Mutations in a nanobody designed against a bacterial antibiotic biosynthesis monooxygenase

The target monooxygenase: MHSSQTGTQPVTVVITCTIQPDKLELARRELRAVIRQVMALEPACLGIRVHEDARAPNRWLIVEQWASEAAFTGPHMQQPHMQAFMQTAQTFLDGQADFGFWHETLAT

The starting binder, a nanobody of 116 residues: QLQLVESGGGLVQAGGSMRLSCAASGSISNYIMGWHRQAPGKQRELVAAIYRESTYYDDSVKGRFTISRDNTKNTVYLQMNSLKVEDTAVYYCARIDISEIGFQYWGQGTQVTVSS

Co-folded model of the target and the binder:
Amino acid sequence: MHSSQTGTQPVTVVITCTIQPDKLELARRELRAVIRQVMALEPACLGIRVHEDARAPNRWLIVEQWASEAAFTGPHMQQPHMQAFMQTAQTFLDGQADFGFWHETLAT
Amino acid sequence: QLQLVESGGGLVQAGGSMRLSCAASGSISNYIMGWHRQAPGKQRELVAAIYRESTYYDDSVKGRFTISRDNTKNTVYLQMNSLKVEDTAVYYCARIDISEIGFQYWGQGTQVTVSS
Repeated sequence: MHSSQTGTQPVTVVITCTIQPDKLELARRELRAVIRQVMALEPACLGIRVHEDARAPNRWLIVEQWASEAAFTGPHMQQPHMQAFMQTAQTFLDGQADFGFWHETLAT
Repeated sequence: QLQLVESGGGLVQAGGSMRLSCAASGSISNYIMGWHRQAPGKQRELVAAIYRESTYYDDSVKGRFTISRDNTKNTVYLQMNSLKVEDTAVYYCARIDISEIGFQYWGQGTQVTVSS
């Protein structure tokens, strides 16, 4: 039995963003904290991998595995810990984040 | 400023149906649109959300409620069937931008009262 009517297949969420250079330590700390909350409280999140660009550490690539797109765009985005993180992120992001939804077709 | 105006609430008997509408003063096409509800003395809870073709429903409403949208009219709908007394709440519409973090817009709410 499915837990959702639409968006039930696993999804990879790819997020890219740029951090204000003088806010990098704050951003690292805040991201680490919110990820702990996500992993503790949201079983639909299967894992999160955070990457800093090898040549520009204030450019981030975040790759997340979710049980479904609906779990991400619905309850995840409404969690108190996500709301709080998003408000703080306004103070350290340089511009907008880009979000994409992908299906894994090959893994080795 | 974006405005969201809910309508369609009112009094209905248990087992009945009702459709809520949320008219936005701007585009909804690339945003998360959601319906939340708040019963007296309870915290606001997410009922349903829609993003592109993806929909979410709280377990308490699955199979009874349907969220939909009309991007050309900038309007989101909540079709509520098989209503229960427990569905009594103020229903709020929200628009959330996942790319421009921190921007959320909320309507003023519409009362739904389900009588037994």

The site combines a helical stretch of the target, from Glu69 to Gln90, with a loop carrying Gln96 and Ala97 and a strand carrying Phe99 and Phe101. The nanobody meets it with its three binding loops, CDR1 to CDR3, and part of its framework. Numbering is sequential along each chain and follows no antibody scheme.

None of these binders has been made or tested, so all structures and outcomes are computed. Each mutant is built on, and compared with, the best design so far, called the template.

Does p.Ser99Gly weaken binding?

Prediction: Yes, it does. In the template, Ser99 of CDR3 forms a backbone-to-backbone hydrogen bond with target Ala97, whereas the mutant cannot be placed reliably on the target. Glycine has the backbone atoms needed for that bond, so the trouble may be its flexibility, which could loosen the loop.

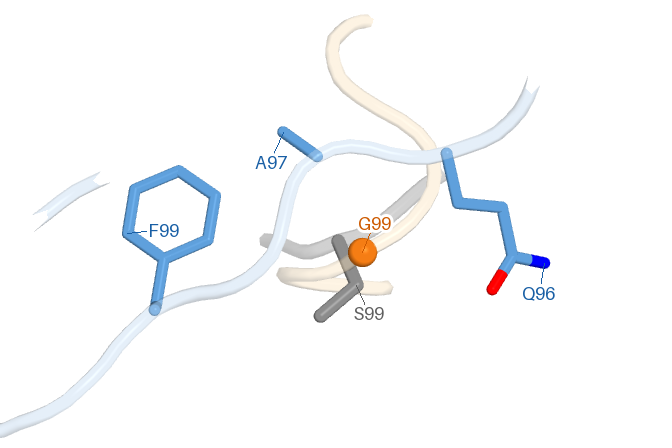
The p.Ser99Gly mutation, with the old side chain in gray, the new residue in orange, and target Gln96, Ala97 and Phe99 in blue. Only one of the repeated predictions is pictured each time, with dashes for its possible hydrogen bonds; the discussion ignores those that don't recur across predictions.

Frankly, is p.Ser99Arg bad news for binding?

Prediction: No, it is good news, as modelled binding rises. In place of serine's backbone bond, arginine lies against target Gln96, Ala97 and Phe99. Its long side chain probably covers enough surface to compensate, even though binder Ile101 also loses its backbone hydrogen bond to target Gln90. This mutant becomes the template.

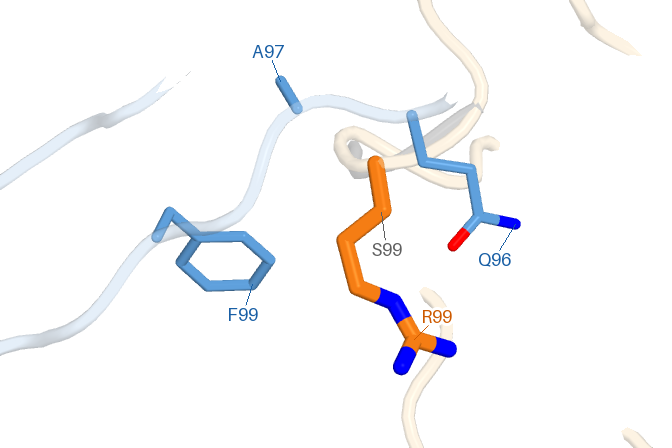
The p.Ser99Arg mutation beside target Gln96, Ala97 and Phe99.

How does binding shift, if at all, with p.Tyr51Phe + p.Ile98Phe + p.Gly102Ala?

Prediction: It shifts sharply downward, and no dependable complex emerges. In the template, Tyr51 rests against target Thr73, Phe99 and Phe101, Ile98 meets target Met77 and Phe99, and Gly102 grazes target Gln87 and Gln90. The mutations remove a hydroxyl from CDR2 and add bulk to CDR3. Crowding is plausible, but no single change can be blamed.

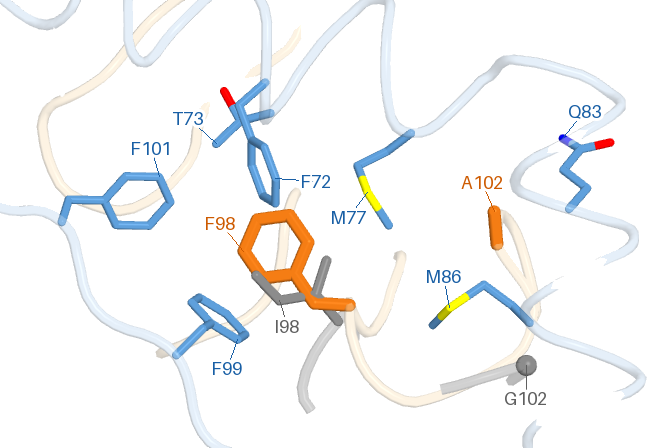
The p.Ile98Phe + p.Gly102Ala mutations among target Met77, Met86, Phe99 and Phe101.

If we make p.Glu53Tyr + p.Tyr56Leu + p.Gln104Tyr, do we lose affinity?

Prediction: Yes, computed affinity falls steeply. Binder Glu53 and Gln104 hydrogen-bond to target His2 and Gln83 respectively, while the binder's Tyr56 ring covers target Gly74 and Pro75. The mutant alters all of these side chains, and its placement is too uncertain to show which matters most.

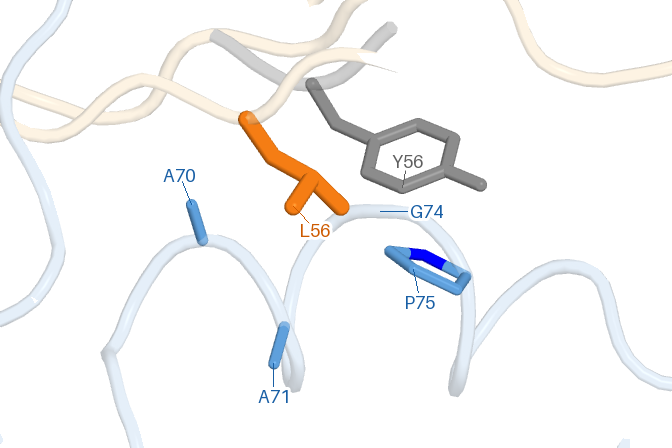
The p.Tyr56Leu mutation near target Ala70, Ala71, Gly74 and Pro75.

Does p.Glu53Thr + p.Arg99Met + p.Gln104His weaken binding?

Prediction: Yes, greatly, leaving no trustworthy bound structure. Threonine and histidine may be unable to reproduce the hydrogen bonds to target His2 and Gln83. Methionine keeps much of arginine's length but lacks its charge at the position facing target Gln96, Ala97 and Phe99. These effects cannot be separated here.

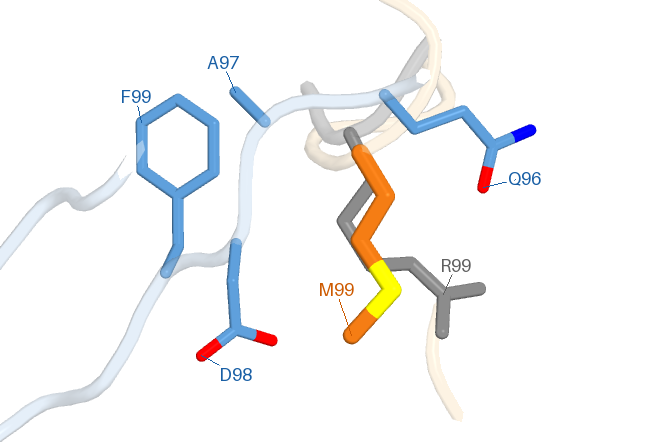
The p.Arg99Met mutation alongside target Gln96, Ala97, Asp98 and Phe99.

Is p.Ile32Arg bad news for binding?

Prediction: Yes, modelled binding suffers badly. Ile32 of CDR1 sits against target Thr73 and Met77, and with arginine there the nanobody finds no convincing position. A long, charged side chain is probably hard to accommodate where a compact, nonpolar one fits.

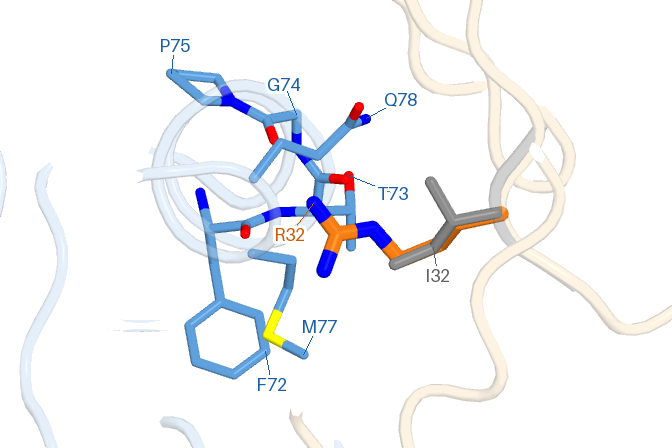
The p.Ile32Arg mutant laid onto the template's pose, with target Thr73, Gly74, Met77 and Gln78.

Could you tell me how binding shifts, if at all, with p.Tyr56Leu alone?

Prediction: It shifts far downward, and the binding arrangement becomes uncertain. Target Gly74 and Pro75 offer exposed backbone and a proline ring, a surface that often suits a flat aromatic partner such as Tyr56 of CDR2. Branched leucine apparently cannot substitute. This mutation could account for the earlier triple mutant containing it, though that does not clear the other two.

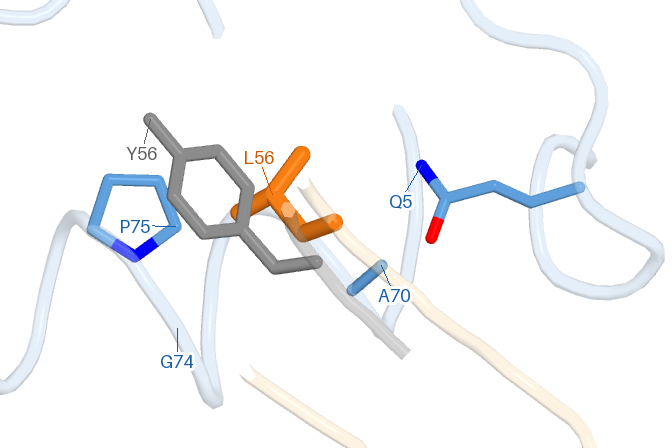
The p.Tyr56Leu mutation with target Gln5, Ala70, Gly74 and Pro75.

If we make p.Ile96Leu, do we lose affinity?

Prediction: No, we gain a great deal of computed affinity. Ile96 of CDR3 only brushes target Gln78, whereas leucine settles against target Met77. Binder Gln104 also gains a hydrogen bond to target Gln78, although binder Ile32 and Arg99 lose touch with target Met77 and Ala97 respectively. The two isomers are the same size, so the benefit likely comes from shape: leucine branches farther from the backbone, where it can meet the nonpolar methionine. This mutant becomes the template.

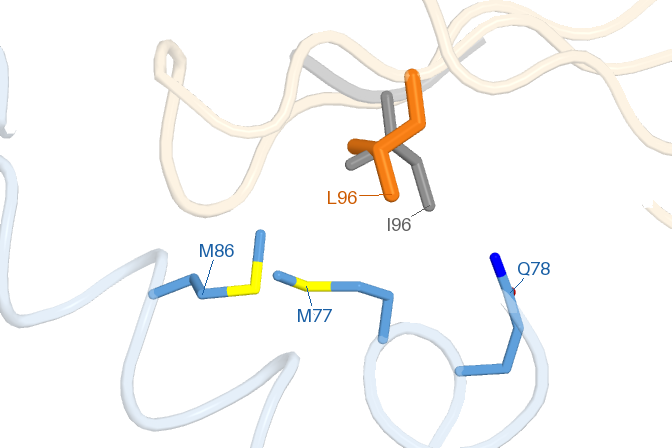
The p.Ile96Leu mutation beside target Met77, Gln78 and Met86.

Does p.Thr55Ile + p.Ile98Leu + p.Phe103Lys weaken binding?

Prediction: No, it is expected to strengthen it. Binder Leu98 meets target Met77, Phe99 and Phe101, just as isoleucine does. Binder position 55 stays marginal, skimming target Ala70 and now Thr6, and position 103 keeps only a glancing contact with target Gln90. The contacts do not explain the gain, and all three mutations enter the template together.

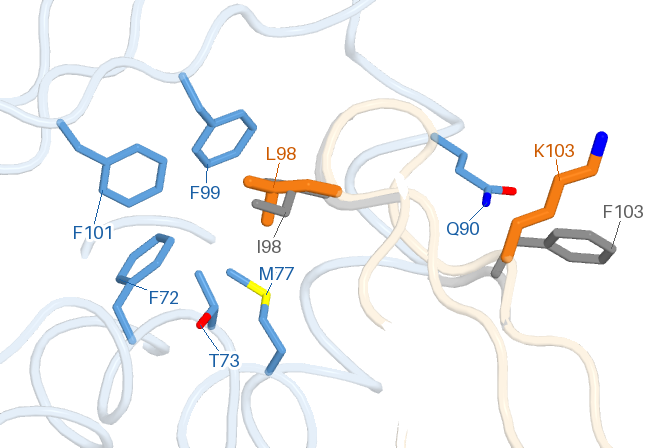
The p.Ile98Leu + p.Phe103Lys mutations with target Met77, Gln90, Phe99 and Phe101.

Honestly, is p.Tyr51Ile bad news for binding?

Prediction: Yes, modelled binding suffers. Tyr51 of CDR2 spans target Thr73 and Phe101, but the shorter isoleucine reaches only Thr73. Losing the contact between aromatic rings seems to outweigh a new one between binder Leu98 and target Phe72.

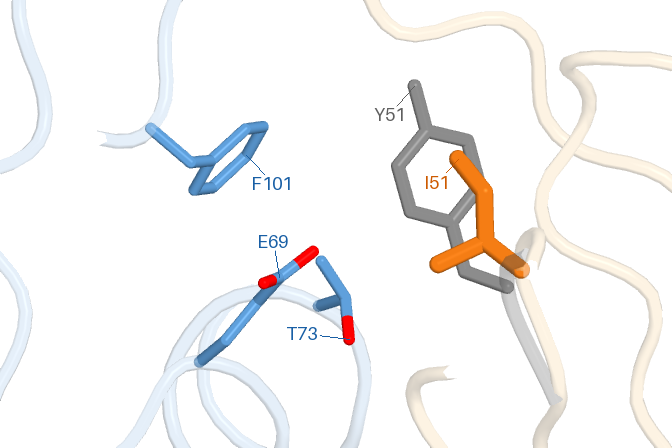
The p.Tyr51Ile mutation near target Glu69, Thr73 and Phe101.

Which way does binding shift, if at all, with p.Tyr56Lys?

Prediction: It shifts steeply downward. Lysine keeps the contact with target Pro75 but trades Gly74 for Ala70, which binder Ser54 now touches too. As with leucine, the likely shortcoming is the lack of a flat ring to lay over the target's glycine and proline.

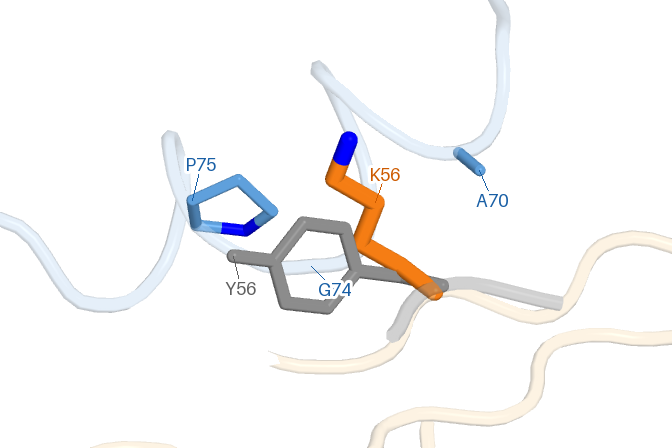
The p.Tyr56Lys mutation beside target Ala70, Gly74 and Pro75.

If we make p.Leu96Ile + p.Gly102Pro + p.Gln104Glu, do we lose affinity?

Prediction: Yes, computed affinity falls a long way. Binder position 96 lets go of target Met77, and the hydrogen bond from position 104 moves from target Gln78 to Gln83. Framework His36 also loses target Gln78, while binder Pro102 presses against target Gln87 and Gln90. Undoing the favorable leucine probably contributes, though proline's rigidity and glutamate's charge may also cost something.

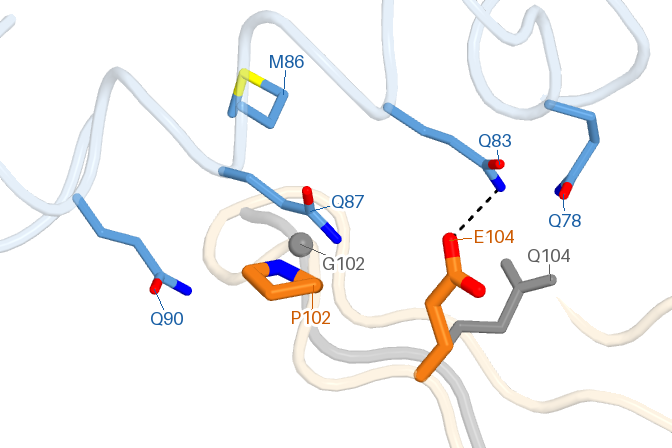
The p.Gly102Pro + p.Gln104Glu mutations among target Gln78, Gln83, Gln87 and Gln90.

Does p.Gln104Thr weaken binding?

Prediction: Yes, it does. Gln104 of CDR3 hydrogen-bonds to target Gln78, whereas threonine makes no lasting contact with the target. Threonine is polar too, but presumably too short to bridge the gap.

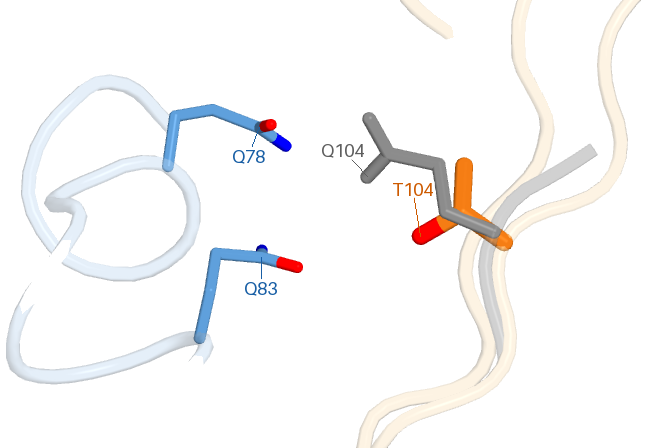
The p.Gln104Thr mutation with target Gln78 and Gln83.

Is p.Ile32Asn bad news for binding?

Prediction: Yes, modelled binding suffers severely. In this template Ile32 leans on target Thr73, and the mutant has no well-defined place on the target. Asparagine is close to isoleucine in size, so together with the arginine result this suggests that the position needs nonpolar character.

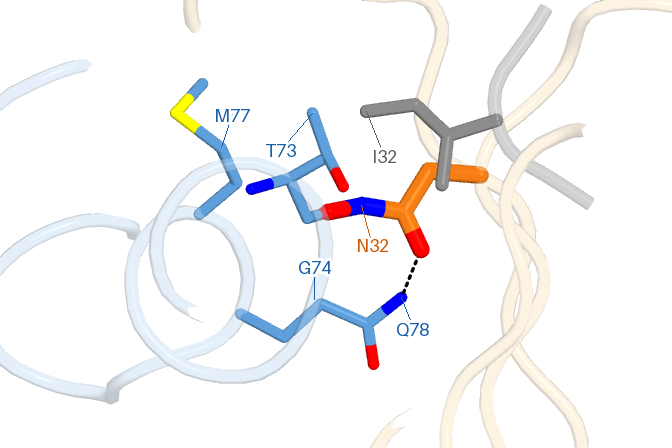
The p.Ile32Asn mutation near target Thr73, Gly74, Met77 and Gln78.

Can you say how binding shifts, if at all, with p.Ala49Thr + p.Leu98Trp + p.Gly102Ser?

Prediction: It shifts far downward. Yet binder Thr49 sits closer to target Gly74, and Trp98 adds target Phe72 to leucine's partners. Binder Ser102 meets target Gln87 and hydrogen-bonds to Gln90, both of which glycine merely grazes. These contacts do not account for the drop, though the larger side chains may strain the fit.

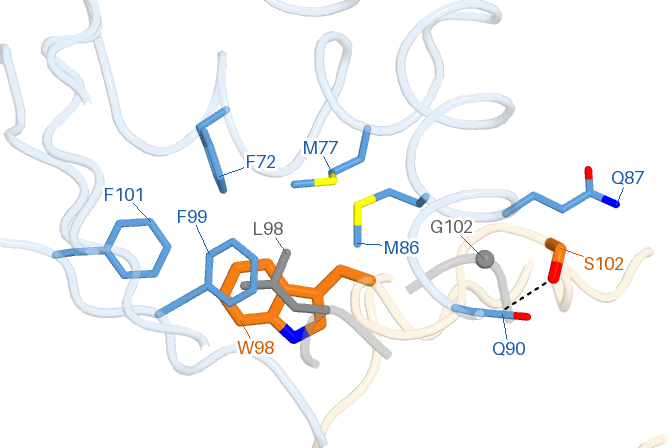
The p.Leu98Trp + p.Gly102Ser mutations among target Phe72, Met77, Gln87, Gln90, Phe99 and Phe101.

If we make p.Ala49Val, do we lose affinity?

Prediction: No, computed affinity stays about the same. Ala49 of CDR2 scarcely reaches target Gly74, while valine rests against it. There seems to be room for the extra bulk but little reward, and the template keeps alanine.

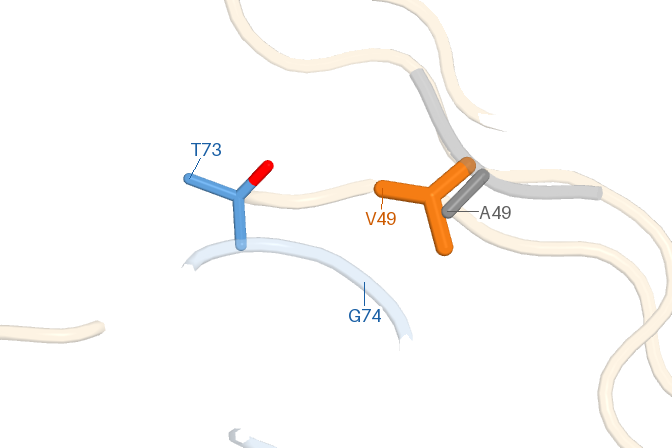
The p.Ala49Val mutation beside target Thr73 and Gly74.

Does p.Tyr57Leu weaken binding?

Prediction: No, modelled binding looks essentially unaffected. Neither tyrosine nor leucine at this CDR2 position stays in contact with the target, which probably explains why a swap so costly at neighboring position 56 is tolerated here. The template is unchanged.

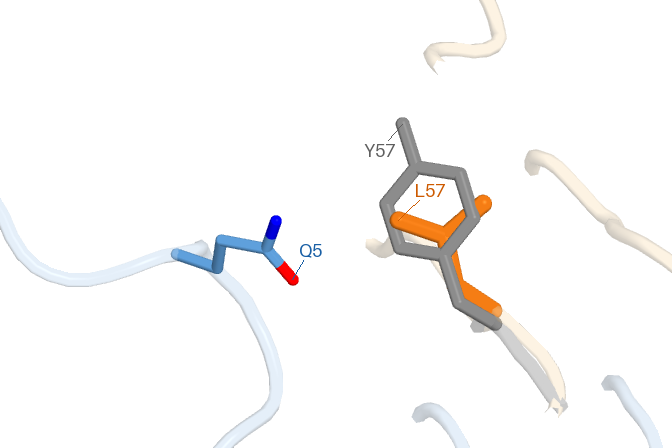
The p.Tyr57Leu mutation with target Gln5.

The best design in the series carries p.Thr55Ile + p.Ile96Leu + p.Ile98Leu + p.Ser99Arg + p.Phe103Lys. It is predicted to bind far better than the starting nanobody, and its interface is modelled with confidence.

Its sequence: QLQLVESGGGLVQAGGSMRLSCAASGSISNYIMGWHRQAPGKQRELVAAIYRESIYYDDSVKGRFTISRDNTKNTVYLQMNSLKVEDTAVYYCARLDLREIGKQYWGQGTQVTVSS

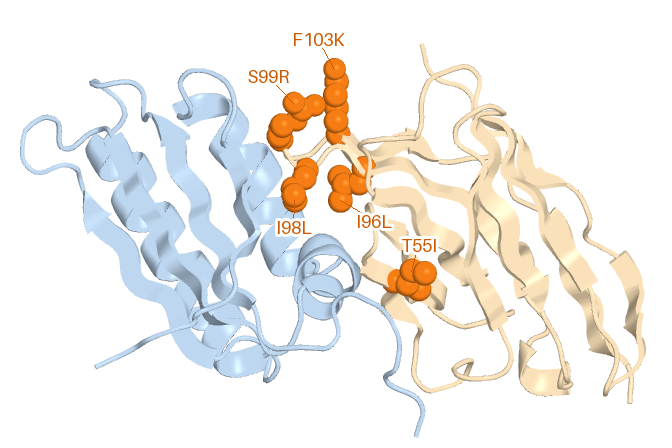
The whole final complex, with the target in pale blue, the binder in pale orange and the side chains that differ from the start as orange spheres.

What does this target want from a binder? The predictions favor well-shaped nonpolar side chains around target Thr73, Met77, Phe99 and Phe101. On the binder, that means isoleucine at 32 and leucine at 96, with leucine at 98 supported only as part of a combination. They also favor tyrosine at 51 to reach target Phe101 and at 56 to cover target Gly74 and Pro75. Long polar side chains complete the interface: arginine at 99 beside target Gln96, and glutamine at 104 to hydrogen-bond with target Gln78. Binder His36, Leu46, Ser54, Glu100 and Ile101 also contact the target, but no mutant tests them.

The predictions argue against charged or polar residues at binder position 32, losing the ring at 51 or 56, glycine at 99 and a short side chain at 104. Aromatic residues at 98 and replacements for Gly102 call for caution, though they fare poorly only alongside other mutations and are never tried alone. Valine at 49 and leucine at 57 appear tolerated, with no expected gain.